The starting design is a 126-residue nanobody (VHH) that finds no well-defined pose on its target, a saposin B-type domain-containing protein from Diabrotica. All structures and binding outcomes here are computed, not measured.

Target sequence: MGLTVFAKRTTEPEPTDEPEPEPEFDCDNCIIFTTVFKDLVEDGIPLDEIERKADTLCAVLPDYSIEYCEHNLLPKVDIIYDQLQDHTPEEVCENLELC

Starting nanobody: EVQLVESGGGLVQPGGSLRLSCAASGFSSFGASTIHWVRRAPGKGEELVARIFPLAGTTYYADSVKGRFTISADISKNTAYLQMNSLRVEDTAVYYCARGHFIFAEDPDTGDLHHWGQGTLVTVSS

Predicted structure:
């Protein structure tokens, strides 16, 4: 009964009432993406310049989430840009139903 | 508001060492930033000395400083560092810390460095 019994201590998070996002792209990944995007917006980088570099926006994310980002977030960069003018990254991710 | 604060400059003899720090605040994506050390010697233009992309850990160095200078970052402290070893008189300059966005890393002429520190003077002299 050595230290191994005592060392395993977990506090499991309570289940949420809402569906979890799929494991490969979740709320945390969306927040990372939109936070980097918000920095561009706050610095006054115009949408057309962001669109020219859009392929690199997903590179901030872990490898497993890049395909989702390229197929689902990059087509919406103009919408995300507009929302980030007056919404937080978390609010935008809620609107995208990823949070 | 975004702030970059350099420190660690001073007077040092040739062959000596200094460590510059760049403390960043006011933004939440330090790891996705590119952090640049740019120097300006008297009567000369700006020279990119080193650049780091902290999230990936990738670095760039000017040929004039390779093997002598090391850039690093501590994401948990929002701080980048420039370790300068084997200093030469020609390294005398004001050293600026500047922040860019990683999406412009491949195209530095189109990526504006929107946030600059005030600079720290490094003087290498006998």
């Amino acid at each position: 009964m050595g230290l191994t019994v005592f060392a395993k201590r977990t506090t499991e998070p309570e289940p949420t009432d809402e569906p979890e996002p799929e494991p490969e792209f979740d709320c945390d990944n969306c927040i990372i993406f939109t936070t980097v995007f918000k920095d561009l917006v706050e610095d006054g980088i115009p949408l057309d310049e962001i669109e020219r570099k859009a392929d690199t926006l997903c590179a901030v994310l872990p490898d497993y989430s890049i395909e989702y980002c390229e197929h689902n977030l990059l087509p919406k960069v103009d919408i995300i840009y507009d929302q980030l003018q007056d919404h937080t990254p978390e609010e935008v991710c809620e609107n995208l139903e990823l949070c | 508001e975004v702030q970059l604060v350099e420190s660690g400059g001073g007077l040092v003899q040739p062959g000596g060492s200094l460590r510059l720090s760049c403390a960043a605040s006011g933004f939440s994506s330090f790891g996705a930033s590119t952090i640049h050390w740019v120097r300006r010697a008297p009567g000369k233009g700006e020279e990119l000395v080193a650049r780091i992309f902290p999230l990936a850990g990738t670095t760039y160095y000017a040929d004039s400083v390779k093997g002598r200078f090391t850039i690093s970052a501590d994401i948990s402290k929002n701080t980048a560092y420039l370790q300068m070893n084997s200093l030469r008189v020609e390294d005398t300059a004001v050293y600026y810390c500047a922040r860019g966005h990683f999406i412009f890393a491949e195209d530095p002429d189109t990526g504006d460095l929107h946030h600059w520190g005030q600079g720290t003077l490094v003087t290498v002299s006998s």

Numbering is sequential along each chain, not by an antibody scheme, and residues are the binder's unless marked as the target's. Each mutant is made from the template, the best design so far.

Against the target, H101→K with H115→Y makes for a worse predicted binder. Both substitutions lie in CDR3. Neither design docks reliably, so contacts cannot explain the drop, and the template stands.

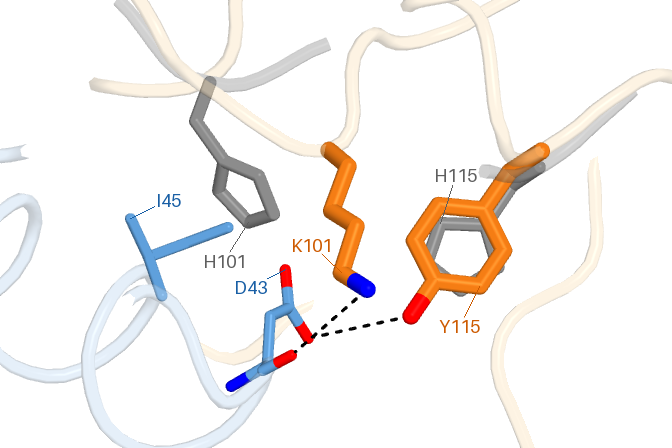
H101→K and H115→Y with target D43 and I45, the old binder laid onto the new pose; old side chains are gray, new ones orange and target residues blue. Here and below, any dashes link polar atoms that lie close in one sampled model; the text goes by what most predictions agree on, which may be fewer bonds.

The T34→V mutant is expected to bind more strongly than the template, and replaces it. The nanobody now takes a defined pose against the target's helices, yet V34, in CDR1, makes no lasting contact with them. Trading a hydroxyl for a methyl may help indirectly, by settling the loop.

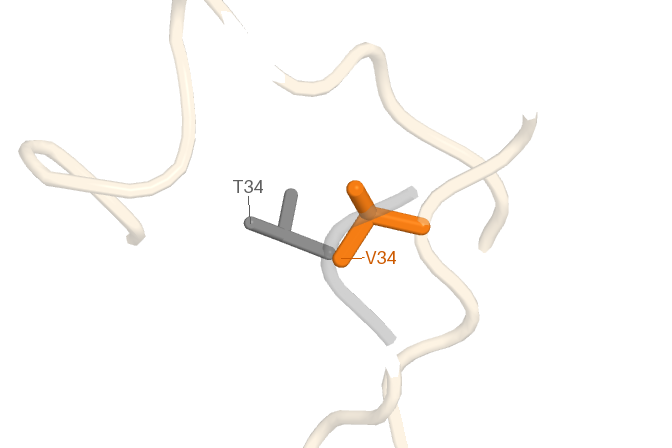
T34→V, with no target residue near enough to draw.

For S28→M in CDR1, the computed binding verdict is neutral. Serine's hydrogen bond to target E42 gives way to a methionine lying against target T35, K38, D39 and P89, with a backbone hydrogen bond to that aspartate. Elsewhere S29, L55 and F102 gain contacts while A32 and F53 lose some. The changes appear to cancel, and the template keeps S28.

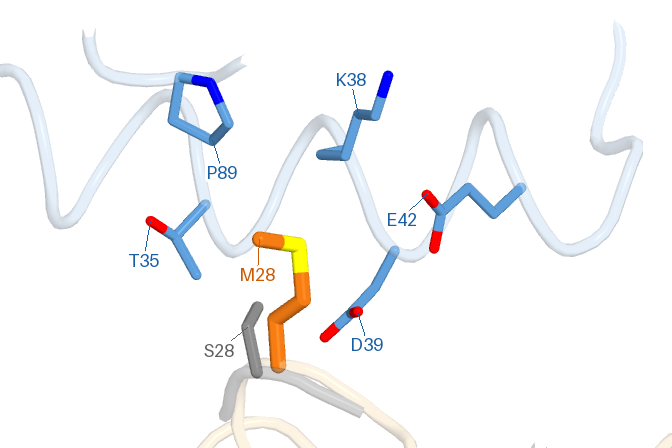
S28→M with target T35, K38, D39, E42 and P89, the old binder laid onto the new pose.

Should the binder carry S29→A, R99→E and F102→M, its predicted affinity falls sharply. In the template, S29 only grazes the target, while in CDR3 R99 forms salt bridges with target D39 and D43, and F102 rests on target T56, A59 and V60. The mutant has no settled pose and is dropped. Repulsion between glutamate and the aspartates is a plausible cause, though not an isolated one.

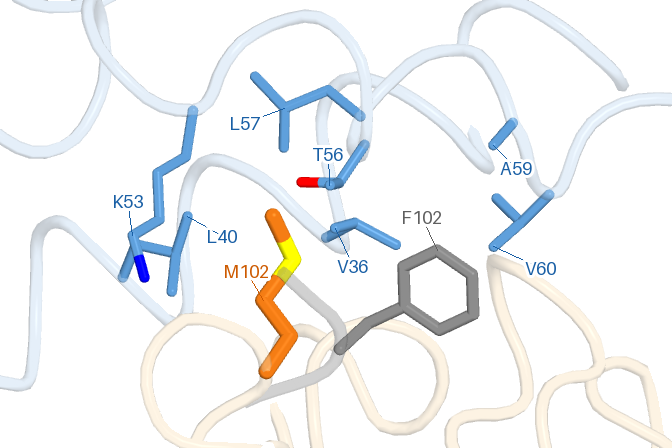
F102→M with target V36, L40, K53, T56, L57, A59 and V60.

The binder is altered by F104→S, and its modelled grip loosens. The CDR3 phenylalanine lies against target I45, E49 and K53; with serine, the pose becomes uncertain. A small polar group probably cannot cover the isoleucine and the aliphatic stems of the charged residues as the ring does. F104 stays.

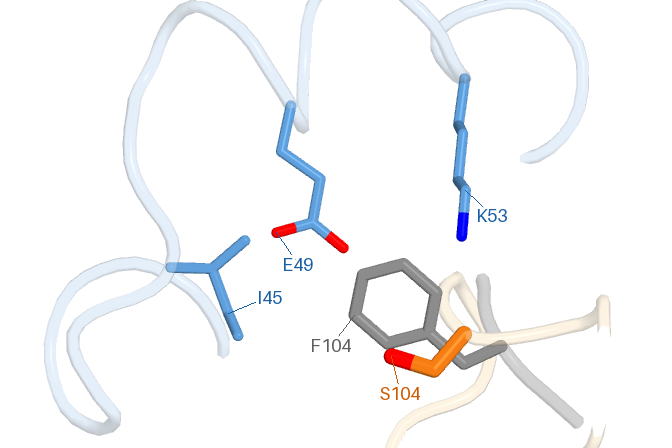
F104→S with target I45, E49 and K53.

Pairing S28→G with F102→W makes for a worse binder in the model. The template's S28 hydrogen-bonds to target E42 and its F102 meets target T56, A59 and V60, but the mutant cannot be placed reliably. Glycine may slacken CDR1, or the indole may be too bulky for the site. Neither is kept.

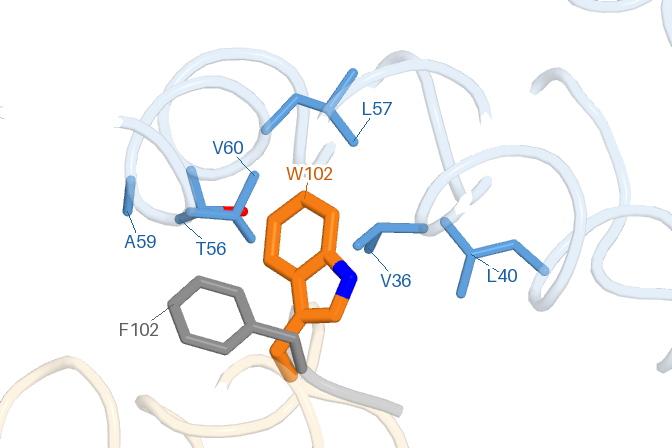
F102→W with target V36, L40, T56, L57, A59 and V60.

The mutant carrying S33→V, L55→F and A56→T is predicted to bind more strongly than the template. In CDR2, L55 only brushes target V36, whereas F55 sits against target T35 and V36, and the new threonine just reaches target V60. In CDR1, residue 33 still skims target D39, though A32 stops packing there. Fuller hydrophobic coverage may explain the gain, but no single substitution can be credited. All three enter the template.

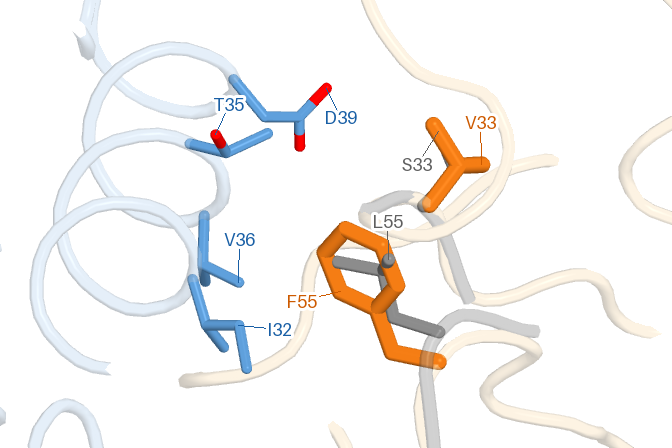
L55→F and S33→V with target I32, T35, V36 and D39.

Looking at S29→I with H101→Y, the computed verdict is favorable, and both are carried forward. Y101 keeps histidine's hydrogen bond to target D43 and its packing with target L40, D43 and I45, but leaves target D39. I29 makes no persistent contact. A32 now settles on target D39 and L40, with a backbone hydrogen bond to the aspartate, while S28 releases target E42 and both A32 and F55 leave target T35. The benefit may come from this reseating of CDR1, prompted by either substitution.

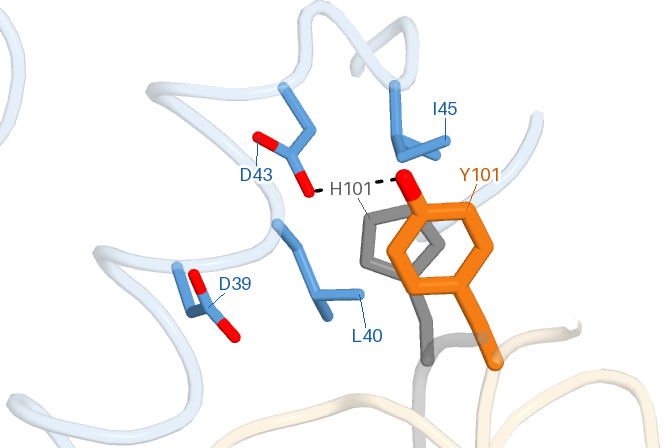
H101→Y with target D39, L40, D43 and I45.

Should the binder carry A105→V and D107→G, its affinity is expected to rise. Neither CDR3 position steadily touches the target before or after, so contacts offer no explanation. Shedding a negative charge may suit this acidic target, or the loop may adopt its bound shape more easily. Both join the template.

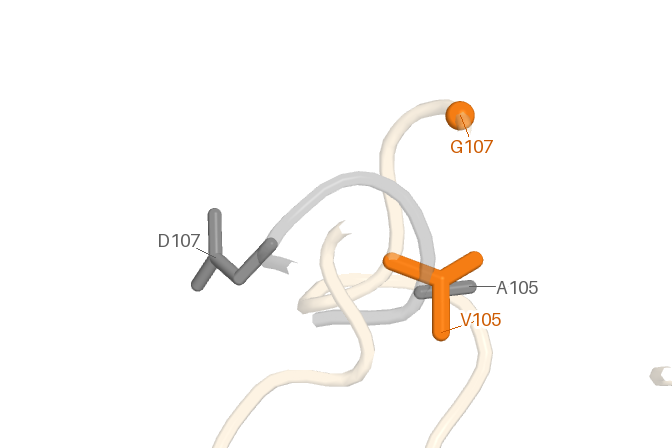
D107→G and A105→V, the old binder laid onto the new pose, with no target residue near enough to draw.

The binder is altered by V33→S and T56→N, and its predicted grip loosens greatly. The template's T56 now rests on target V60, a contact that asparagine loses, while residue 33 has no steady partner in either form. A new salt bridge from E106 to target K53 does not make up the difference. The lost packing probably contributes, though serine may also act indirectly. The template is unchanged.

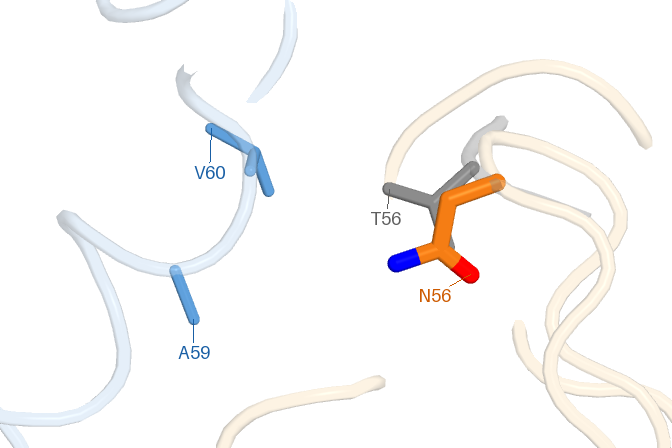
Binder T56→N with target A59 and V60.

Against the target, T56→V with Y101→N makes for a much worse predicted binder. In the template, binder T56 meets target V60, and Y101 spans target L40, D43 and I45. The mutant lacks a dependable pose and is set aside. Valine is close to threonine in shape, so suspicion falls more on asparagine, which is probably too short to do tyrosine's work.

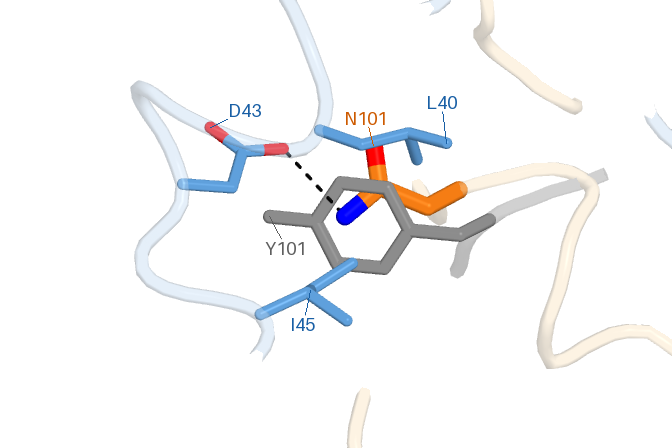
Y101→N with target L40, D43 and I45.

The mutant with A32→L and F55→P is expected to bind far more weakly than the template. A32 fits closely against target V36, D39 and L40, and F55 covers target I32, V36 and V60. No clear pose survives the pair. Leucine may crowd a tight spot, while proline removes the aromatic ring and may distort CDR2. Both are discarded.

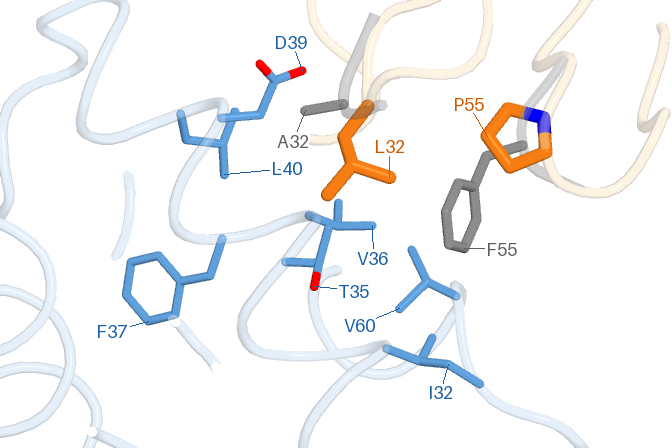
A32→L and F55→P with target I32, V36, D39, L40 and V60, the mutant laid onto the template's pose.

For Y101→P with F102→L, the modelled verdict is strongly unfavorable. The template's adjacent rings cover target L40, D43 and I45 (Y101) and target V36, L57 and V60 (F102); without them, placement is uncertain. Proline cannot supply tyrosine's hydrogen bond and leucine offers less surface, and either could matter. The template retains both rings.

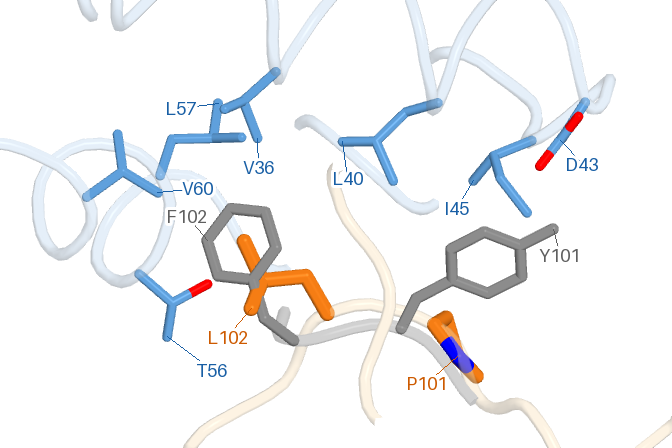
Y101→P and F102→L with target V36, L40, D43, I45, L57 and V60, the mutant laid onto the template's pose.

Should the binder carry V33→S, T56→V and H114→T, its computed affinity falls. V56 preserves threonine's packing with target V60, but F55 loses its own hold there. Positions 33 and 114, the latter in CDR3, have no regular contact before or after. The cause remains unresolved, and none is adopted.

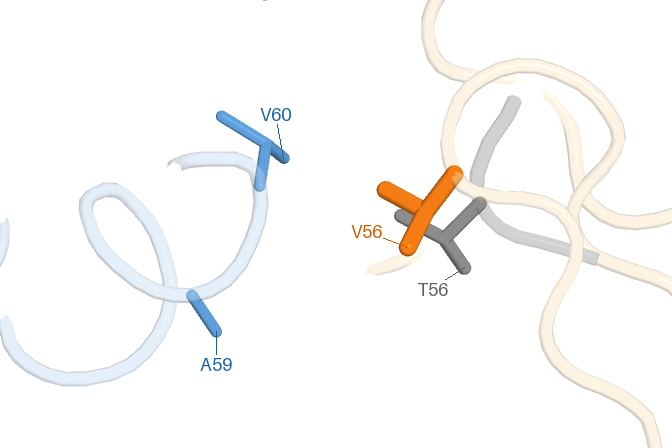
Binder T56→V with target A59 and V60.

The binder is altered in CDR1 by F30→R and V33→S, which loosens its predicted grip. Residue 30 holds no lasting contact in either form, and S33 merely grazes target D39, so the interface explains little. Every mutant restoring S33 fares worse, suggesting that valine supports the loop, although that substitution never occurs alone. The template stands.

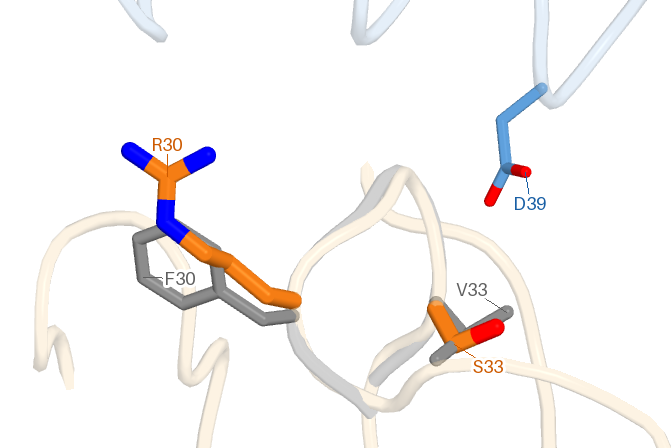
V33→S and F30→R with target D39.

Combining G31→D with V33→H makes for a far worse binder in the model. G31 lightly touches target V36 and D39, V33 has no steady partner, and the mutant finds no convincing pose. Aspartate may add unwelcome bulk and charge beside target D39, or histidine may disturb CDR1. Neither is retained.

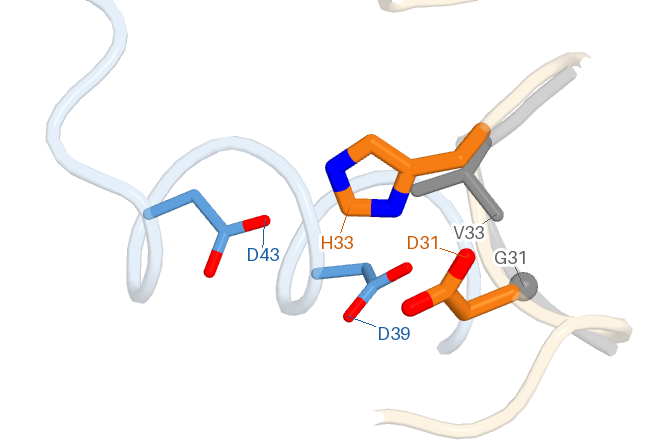
G31→D and V33→H with target D39 and D43, the mutant laid onto the template's pose.

The best design overall carries S29→I, S33→V, T34→V, L55→F, A56→T, H101→Y, A105→V and D107→G. It has a confidently modelled interface and is predicted to bind far better than the starting nanobody.

Final sequence: EVQLVESGGGLVQPGGSLRLSCAASGFSIFGAVVIHWVRRAPGKGEELVARIFPFTGTTYYADSVKGRFTISADISKNTAYLQMNSLRVEDTAVYYCARGYFIFVEGPDTGDLHHWGQGTLVTVSS

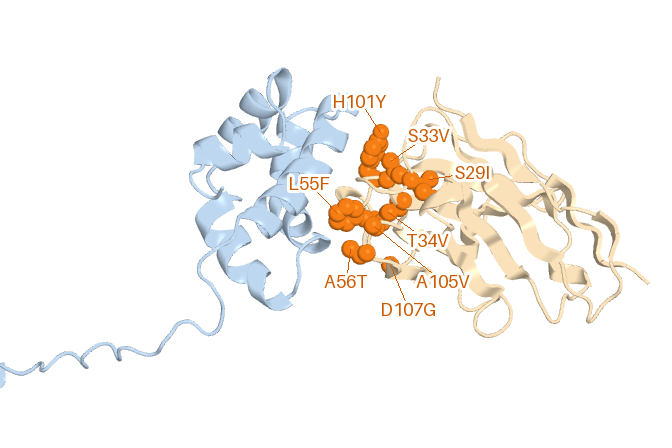
The final complex, with the target pale blue, the binder pale orange and side chains that differ from the start as orange spheres.

The predictions favor a binder that covers the hydrophobic face of the target's helices and complements its acidic edge. CDR3 carries much of the interface: aromatic F102 on target V36, L57 and V60, aliphatic I103 on target L40, K53 and L57, and aromatic F104 on target I45, E49 and K53. Target D43 takes a salt bridge from R99 and a hydrogen bond from Y101, which also covers target L40 and I45. In CDR2, the rings of F53 and F55 and the branched T56 gather on target V60, with F55 extending to target I32 and V36. In CDR1, a small A32 lets the backbone bond to target D39, and valines at 33 and 34 appear to help indirectly.

The predictions disfavor a small polar residue at 104. With less certainty, because these substitutions come in combinations, they also disfavor acids at 31 or 99, extra bulk at 32, serine at 33, asparagine at 56, and replacing F55, Y101 or F102.